Changing a nanobody against serine O-acetyltransferase

The site on this Bacillota serine O-acetyltransferase posed a mixed chemical problem. Leucines, a tryptophan and a proline lay near acidic loop residues, so a binder had to cover greasy surface without stranding polar groups away from water.

Target sequence: MSDLLIARARAALFEVIDPELGINIVDLGLVYDVQVNDDHATIKMTLTTPGCPLHDSIKNGVKSRLMLIDGINHVTVNLVWEPAWTPANMSSRALEKLS

Starting nanobody sequence: QVKLQESGGGLVQPGESLTLSCAVSVRIPLALELGWYRQAPGKQREMVASIFGSRITNYLDSVKGRFTVSRDNTKNTVKLQMNSLKPEDTAIYYCNAIRYTPGGGEDYWGQGTQVTVSS

This is the structural model for those sequences.
Amino acid sequence: MSDLLIARARAALFEVIDPELGINIVDLGLVYDVQVNDDHATIKMTLTTPGCPLHDSIKNGVKSRLMLIDGINHVTVNLVWEPAWTPANMSSRALEKLS
Amino acid sequence: QVKLQESGGGLVQPGESLTLSCAVSVRIPLALELGWYRQAPGKQREMVASIFGSRITNYLDSVKGRFTVSRDNTKNTVKLQMNSLKPEDTAIYYCNAIRYTPGGGEDYWGQGTQVTVSS
């Protein structure tokens, strides 16, 4: 049950785009953990900079995408700053797009 | 291979400003992190400022608010604006590039430009 919802949540997170780089937050390596307990999804993630003016937009994008998943009724986004994001966090797909 | 050429160093008085420029030999992809390091006599080289993408920047604490790094991908340059210079900013400044690839990163270095702030 929760493994299926976790997989669906991760797939939905690919739809959330960082507007600075034009890359989804999963390929940027911004998502540190995805958990679903009962109907509550908890996302541990970071941003490329702590003072990013777009952090509310990205958080709201995460919440709205995950709320569309049947079986998820509550979403918590925990922004963390450790470990700090670096460009090394990006997937090979993201690095190729930015080449 | 990426070749880097610094310019803009010189001798200034405390409180004055300098702009360092670094010419990059290739078109700058977004996956290229550009930055500035400095090395004073008898000290280890230290990162001063870096930029990835258009606005993802990092700064040495002692230069925050005084130095600004920027890149112009159409002119293939990275710049370091140094304001309110202090004698402790005296060093050889090196342009640096890190190319991130799925297998890791590659470092490239310029020859350096001297910045001297008189005491």

Residues are numbered sequentially along each chain, not by an antibody scheme. All structures and shifts in binding were computed, and none was checked by experiment. Each mutant was made from the running best and compared with it, beginning with the starting nanobody.

The first mutant carried F52R in the binder's CDR2, where the phenylalanine lay against target W85, P87, M90 and L98. With F52R, the predicted affinity of the binder for the target fell, and the change was dropped. No reliable pose emerged, but a charged side chain was probably ill suited to so nonpolar a patch.

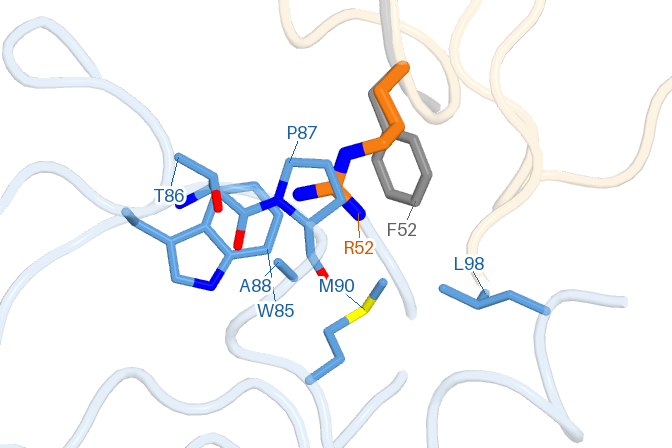
F52R overlaid on the earlier pose near target W85, P87, M90 and L98, with the old side chain gray, the new one orange and target residues blue. Here and below, any dashes link polar atoms that lie close in one sampled model; the discussion ignores those that don't recur across predictions.

Y100F removed the hydroxyl from a CDR3 tyrosine that rested on target P87 and A88. The modelled hold on the target loosened, so tyrosine stayed. The mutant could not be placed with confidence, and the old contacts did not explain why so small a change mattered.

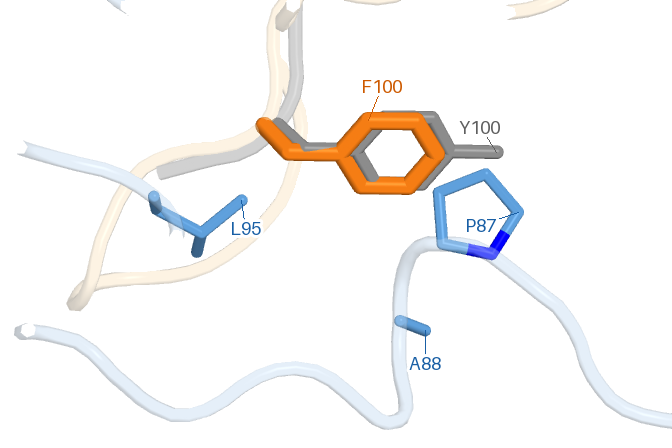
Y100F beside target P87, A88 and L95.

L30R altered a CDR1 leucine that touched target L98 and shared a backbone hydrogen bond with it. The change made the predicted interaction stronger, and this mutant became the running best. Arginine kept both contacts and added a hydrogen bond to the backbone of target L21. Its long stem could apparently stand in for leucine while its polar tip reached a new partner.

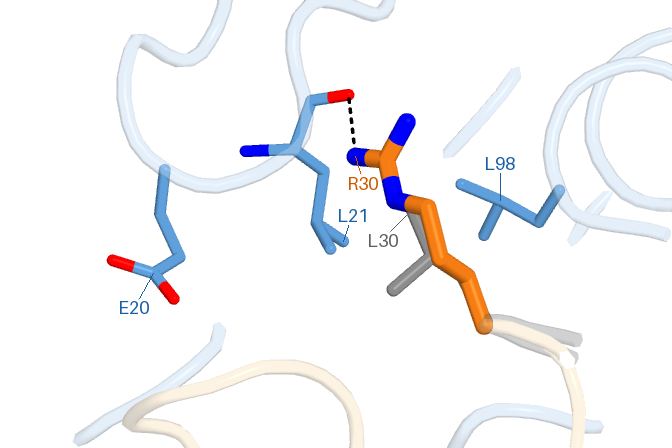
L30R with target E20, L21 and L98.

F52W enlarged the binder ring that now contacted target L21 as well as W85, P87, M90 and L98. Under F52W, computed affinity moved sharply downward, and phenylalanine was retained. There was no dependable structure to inspect. Since tryptophan is also aromatic and largely nonpolar, the loss suggested that size and shape mattered here too.

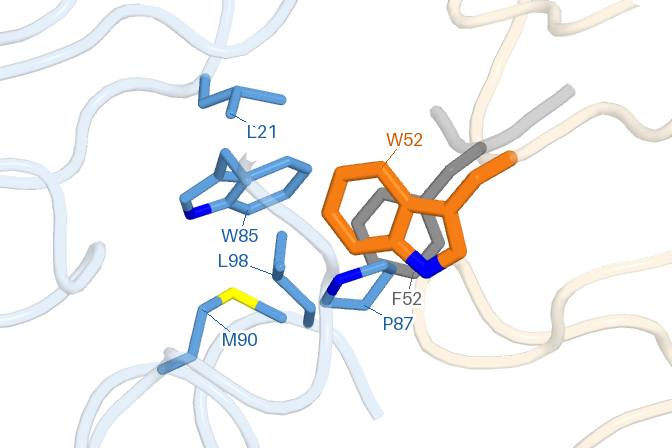
F52W among target L21, W85, P87, M90 and L98.

A31N replaced a CDR1 alanine that lay against target L98 and made a backbone hydrogen bond to it. Compared with the running best, it was predicted to enhance affinity, and it was carried forward. Asparagine still touched L98 and hydrogen bonded to target S99, while binder S54 gained a backbone hydrogen bond to target E20. These bonds seemingly outweighed the loss of the backbone bonds from binder positions 30 and 31 to L98, and of binder R55's packing on E20.

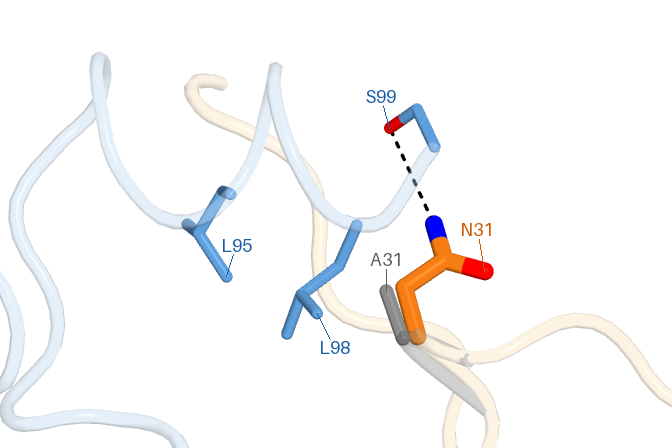
A31N near target L95, L98 and S99.

Y100A cut the binder's ring over target P87 and A88 back to a methyl group. Predicted affinity fell steeply, and the change was discarded. No trustworthy pose was found. Aromatic faces stack well on proline, and alanine was probably too short to cover that surface.

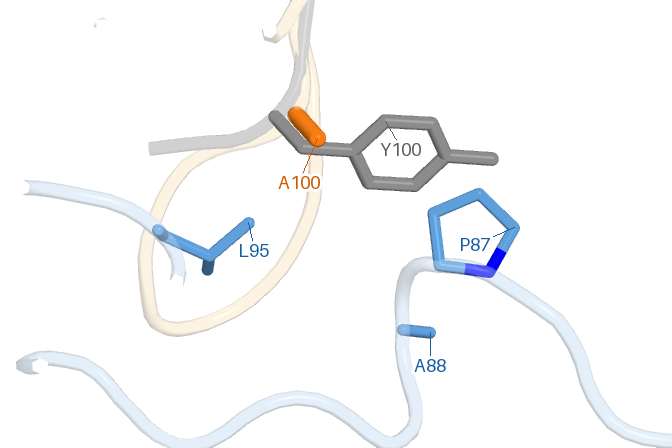
Y100A beside target P87, A88 and L95.

T101L changed a CDR3 threonine that only grazed target L95. The binder's modelled hold was essentially unchanged, so the running best stood. Leucine brushed L95 and S99 without settling against either, and extra nonpolar bulk presumably earned little where it was not buried.

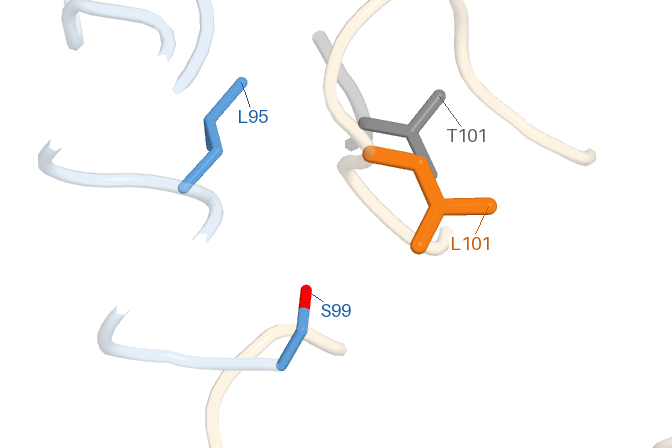
T101L near target L95 and S99.

I56Y replaced a CDR2 isoleucine nestled against target E20, L21, T48 and W85. It made the computed interaction stronger and joined the running best. Tyrosine kept L21 and W85 and hydrogen bonded to target D18, plausibly suiting a spot where greasy surface met a carboxylate. Binder N58 also gained a hydrogen bond to the backbone of target W85, and binder P102 shifted from target S92 to E96. In exchange, binder F52 lost touch with L21 and binder R55 lost a backbone bond to E20.

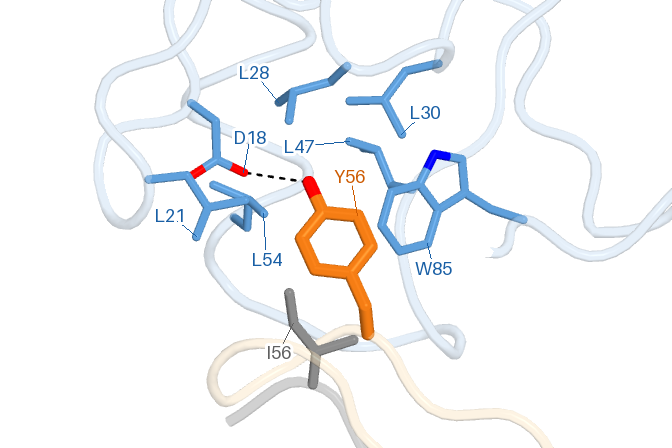
I56Y with target D18, L21, L30 and W85.

Y100F was then tried in this newer background, where the binder's tyrosine still sat on target P87 and A88. Predicted affinity did not move appreciably, and the change was not kept. Phenylalanine made the same contacts, and binder Y56 now packed against target D18. The hydroxyl seemed dispensable here, so the earlier loss may have reflected the background or uncertainty in the modelling.

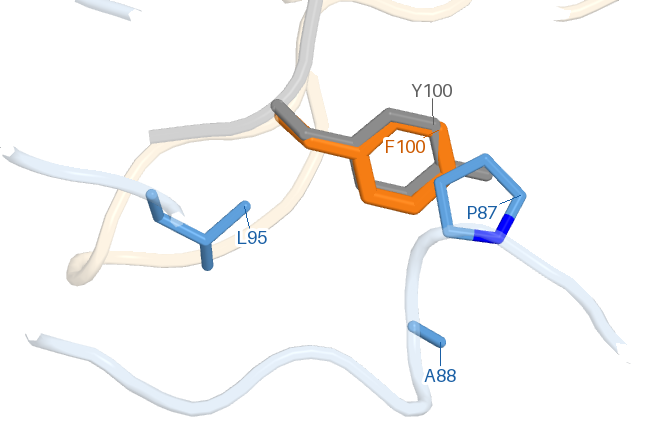
Y100F with target P87, A88 and L95.

The next mutant combined F52L, Y56R and T101S. Binder F52 had covered target W85, P87, M90 and L98, Y56 had engaged D18, L21 and W85, and T101 had skimmed L95 and S99. The set was predicted to reduce affinity greatly and was rejected. No credible pose resulted. Removing both rings around W85 was a likely cause, although no single change could be blamed.

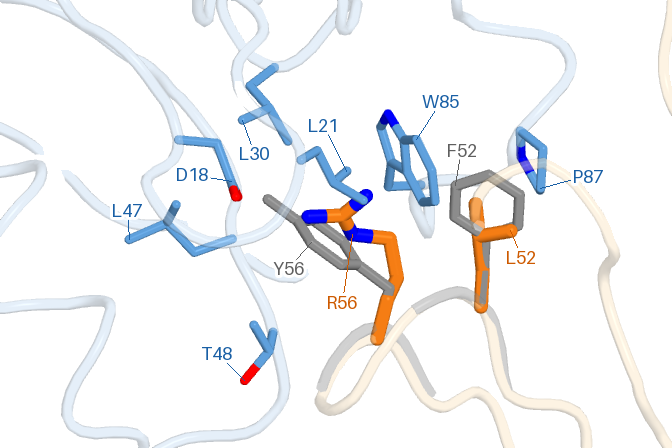
F52L and Y56R overlaid on the earlier pose near target D18, L21, W85 and P87.

S54Q, Y56K and T57I came together in CDR2. The serine had hydrogen bonded to target E20, the tyrosine had met D18, L21 and W85, and the threonine had scarcely reached T49. Predicted affinity dropped a long way, and none was kept. The complex could not be modelled reliably. Lysine might have paired with D18 but offered no flat face for W85, and glutamine may have been too long for the E20 bond, though their effects could not be separated.

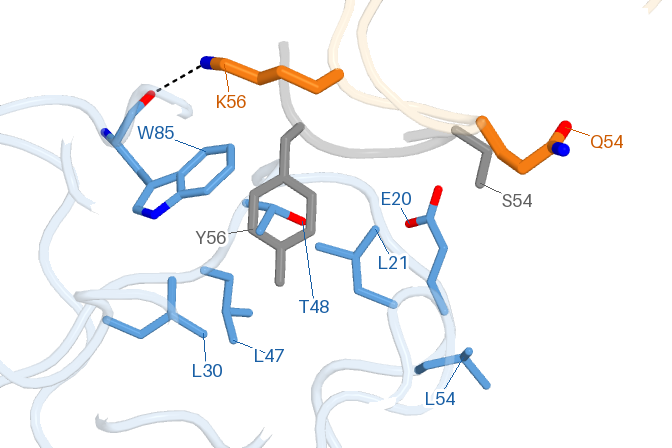
S54Q and Y56K near target E20, L21, T48 and W85.

N31V replaced the binder asparagine that touched target L98 and hydrogen bonded to S99. The modelled hold loosened, and asparagine stayed. Valine packed against target L95 and L98, but its side chain could not bond to S99. As with the original alanine, nonpolar contact alone appeared to be worth less than that polar link.

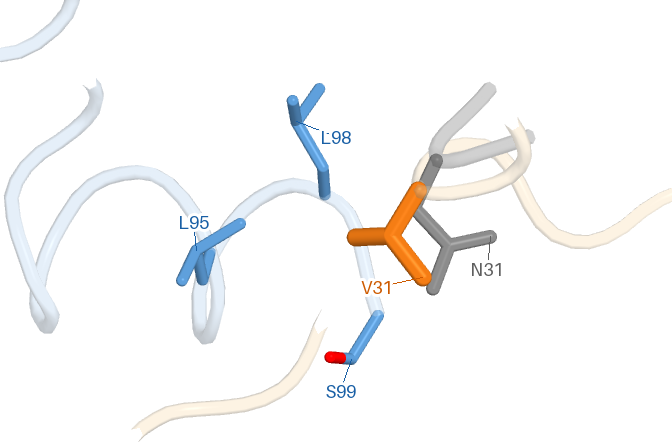
N31V with target L95, L98 and S99.

R55S shortened a CDR2 arginine that formed a salt bridge with target E20, lay along E20, T48, C52 and L54, and made a backbone hydrogen bond to T48. The predicted interaction was neither stronger nor weaker, so arginine remained. Serine kept the backbone bond and hydrogen bonded to E20, while binder Y56 gained packing on target D18. A neutral donor apparently sufficed in place of the charge.

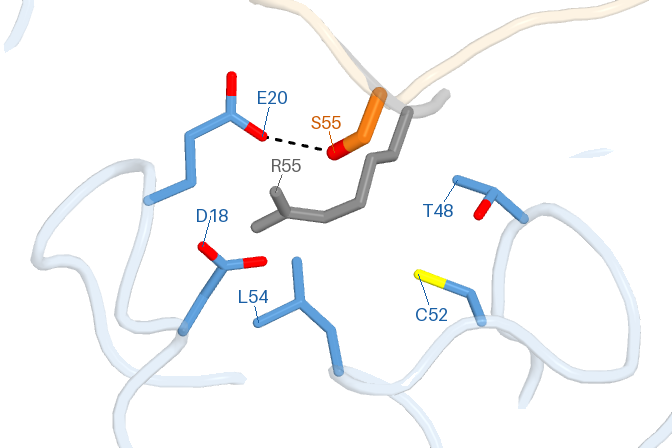
R55S near target D18, E20, T48, C52 and L54.

T101I revisited the binder threonine that lightly touched target L95 and S99. Computed affinity stayed about level, and the change was set aside. Isoleucine made equally marginal contact, and binder P102 lost its packing on target E96. Like leucine, it seemed to find little to grip.

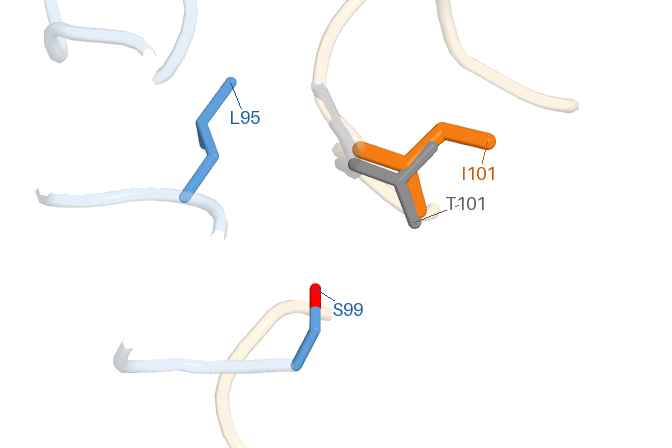
T101I beside target L95 and S99.

G53N added a side chain to a CDR2 glycine that had hardly contacted target E20. It was predicted to reduce affinity, and glycine was retained. Asparagine packed against target L21, but binder N31 lost its hydrogen bond to target S99. The added bulk may have nudged the neighbouring loop, trading a useful bond for a poor match between amide and leucine.

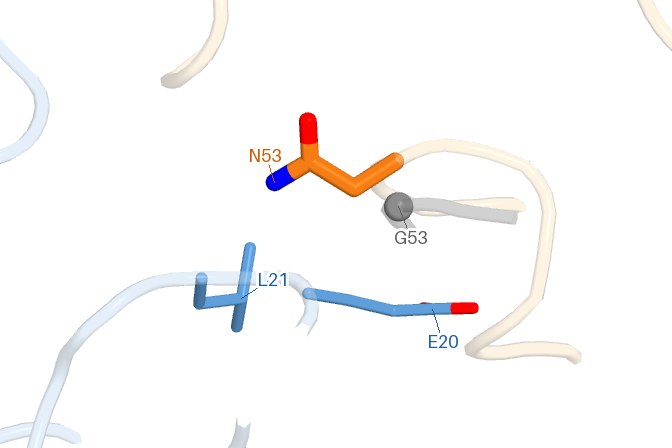
G53N with target E20 and L21.

R55K swapped one positive side chain for another where the binder met target E20, T48, C52 and L54. Predicted affinity stayed where it was, as did the running best. Lysine formed salt bridges with target D18 and E20, made backbone hydrogen bonds to T48 and T49, and packed on L54, while binder Y56 again leaned on D18. The extra charge pairing probably did little more than repay the cost of displacing water.

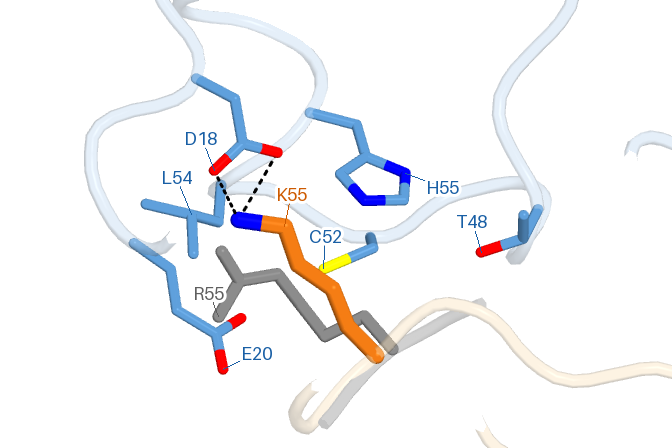
R55K near target D18, E20, T48, C52 and L54.

Another mutant combined S54T, Y100F and G105E. Binder S54 had hydrogen bonded to target E20 through side chain and backbone, Y100 had covered P87 and A88, and G105 in CDR3 had no lasting contact. The modelled hold tightened, and all three entered the running best. Threonine kept both bonds and also packed against E20, phenylalanine stayed on P87 and A88, and glutamate found no steady partner. Binder F52 regained target L21, and Y56 packed on D18. Snugger CDR2 packing may have helped, but no one change could be credited.

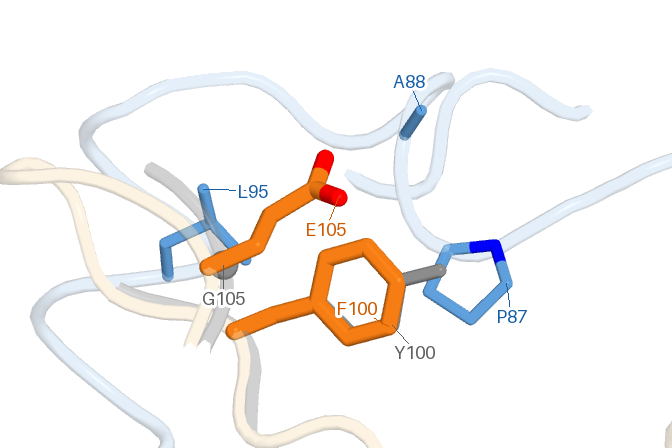
Y100F and G105E, with target P87, A88 and L95.

F52Y, Y56V and T57S were then made together. Binder F52 had filled the patch of target L21, W85, P87, M90 and L98. Y56 had bonded to D18 and contacted L21, L30, T48 and W85, while T57 had only skirted T49. The predicted interaction became much weaker, and the set was dropped. With no convincing pose, the cause remained uncertain, but a hydroxyl may have been unwelcome in the greasy patch, and valine could not bond to D18.

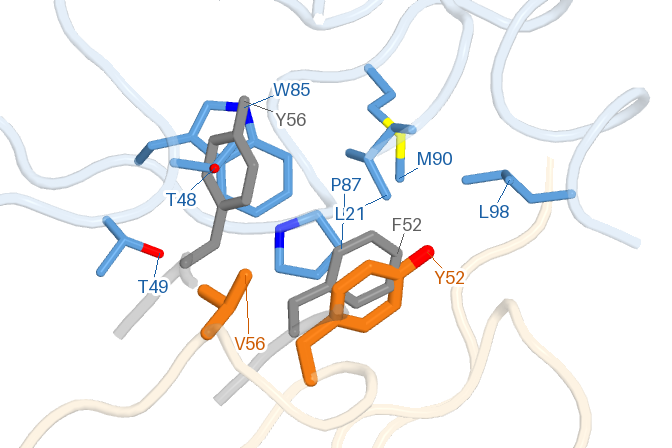
F52Y and Y56V among target L21, T48, W85, P87, M90 and L98.

T54S reverted the binder threonine that both hydrogen bonded to and packed against target E20. Computed affinity barely moved, and threonine stayed. Serine kept both hydrogen bonds but not the packing, and binder F52 lost target L21. Threonine's methyl group was therefore unlikely to explain the earlier three-change gain by itself.

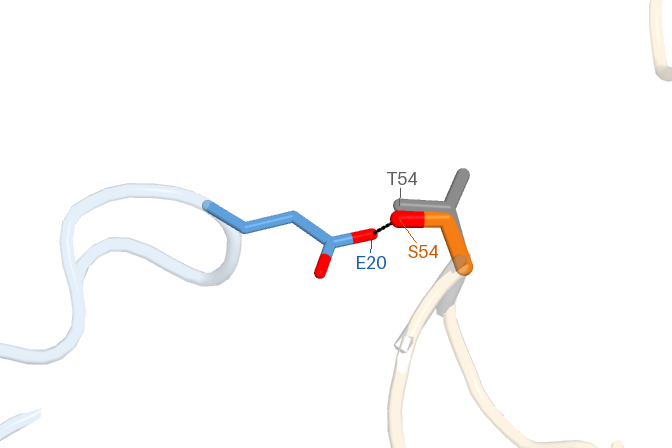
T54S beside target E20.

The best design overall carried L30R, A31N, S54T, I56Y, Y100F and G105E. It was predicted to bind far better than the starting nanobody, with moderate confidence in the modelled interface.

Final sequence: QVKLQESGGGLVQPGESLTLSCAVSVRIPRNLELGWYRQAPGKQREMVASIFGTRYTNYLDSVKGRFTVSRDNTKNTVKLQMNSLKPEDTAIYYCNAIRFTPGGEEDYWGQGTQVTVSS

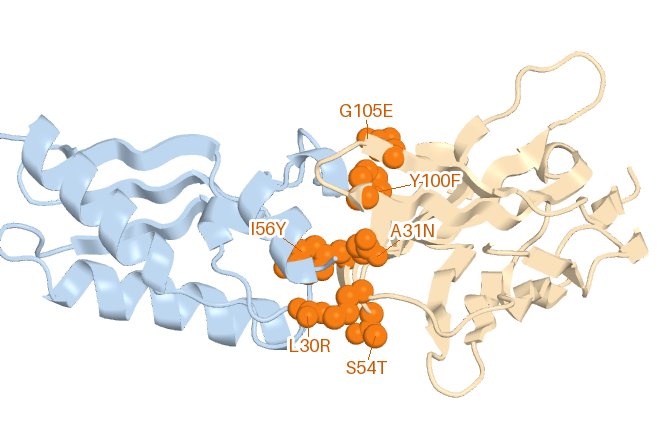
The whole final complex, with the target pale blue, the binder pale orange and side chains that differ from the start as orange spheres.

For this target, the predictions favored three aromatic anchors on the binder. Position 52 needed phenylalanine against the nonpolar patch around target W85, P87, M90 and L98. Position 56 did best with tyrosine, covering target L21 and W85 while bonding to D18. Position 100 needed a ring over target P87 and A88, with the hydroxyl optional in the later designs.

Around them, the predictions favored well-placed hydrogen bonds: binder R30 to the backbone of target L21, N31 to target S99, and serine or threonine at binder position 54 to target E20. Binder position 55 accepted arginine, lysine or serine, larger nonpolar residues at 101 added nothing, and the role of binder E105 remained unexplained. They argued against arginine or tryptophan at binder position 52, alanine at 100, valine at 31 and asparagine in place of the glycine at 53. Replacing binder Y56 also looked risky, although that was only tested alongside other changes.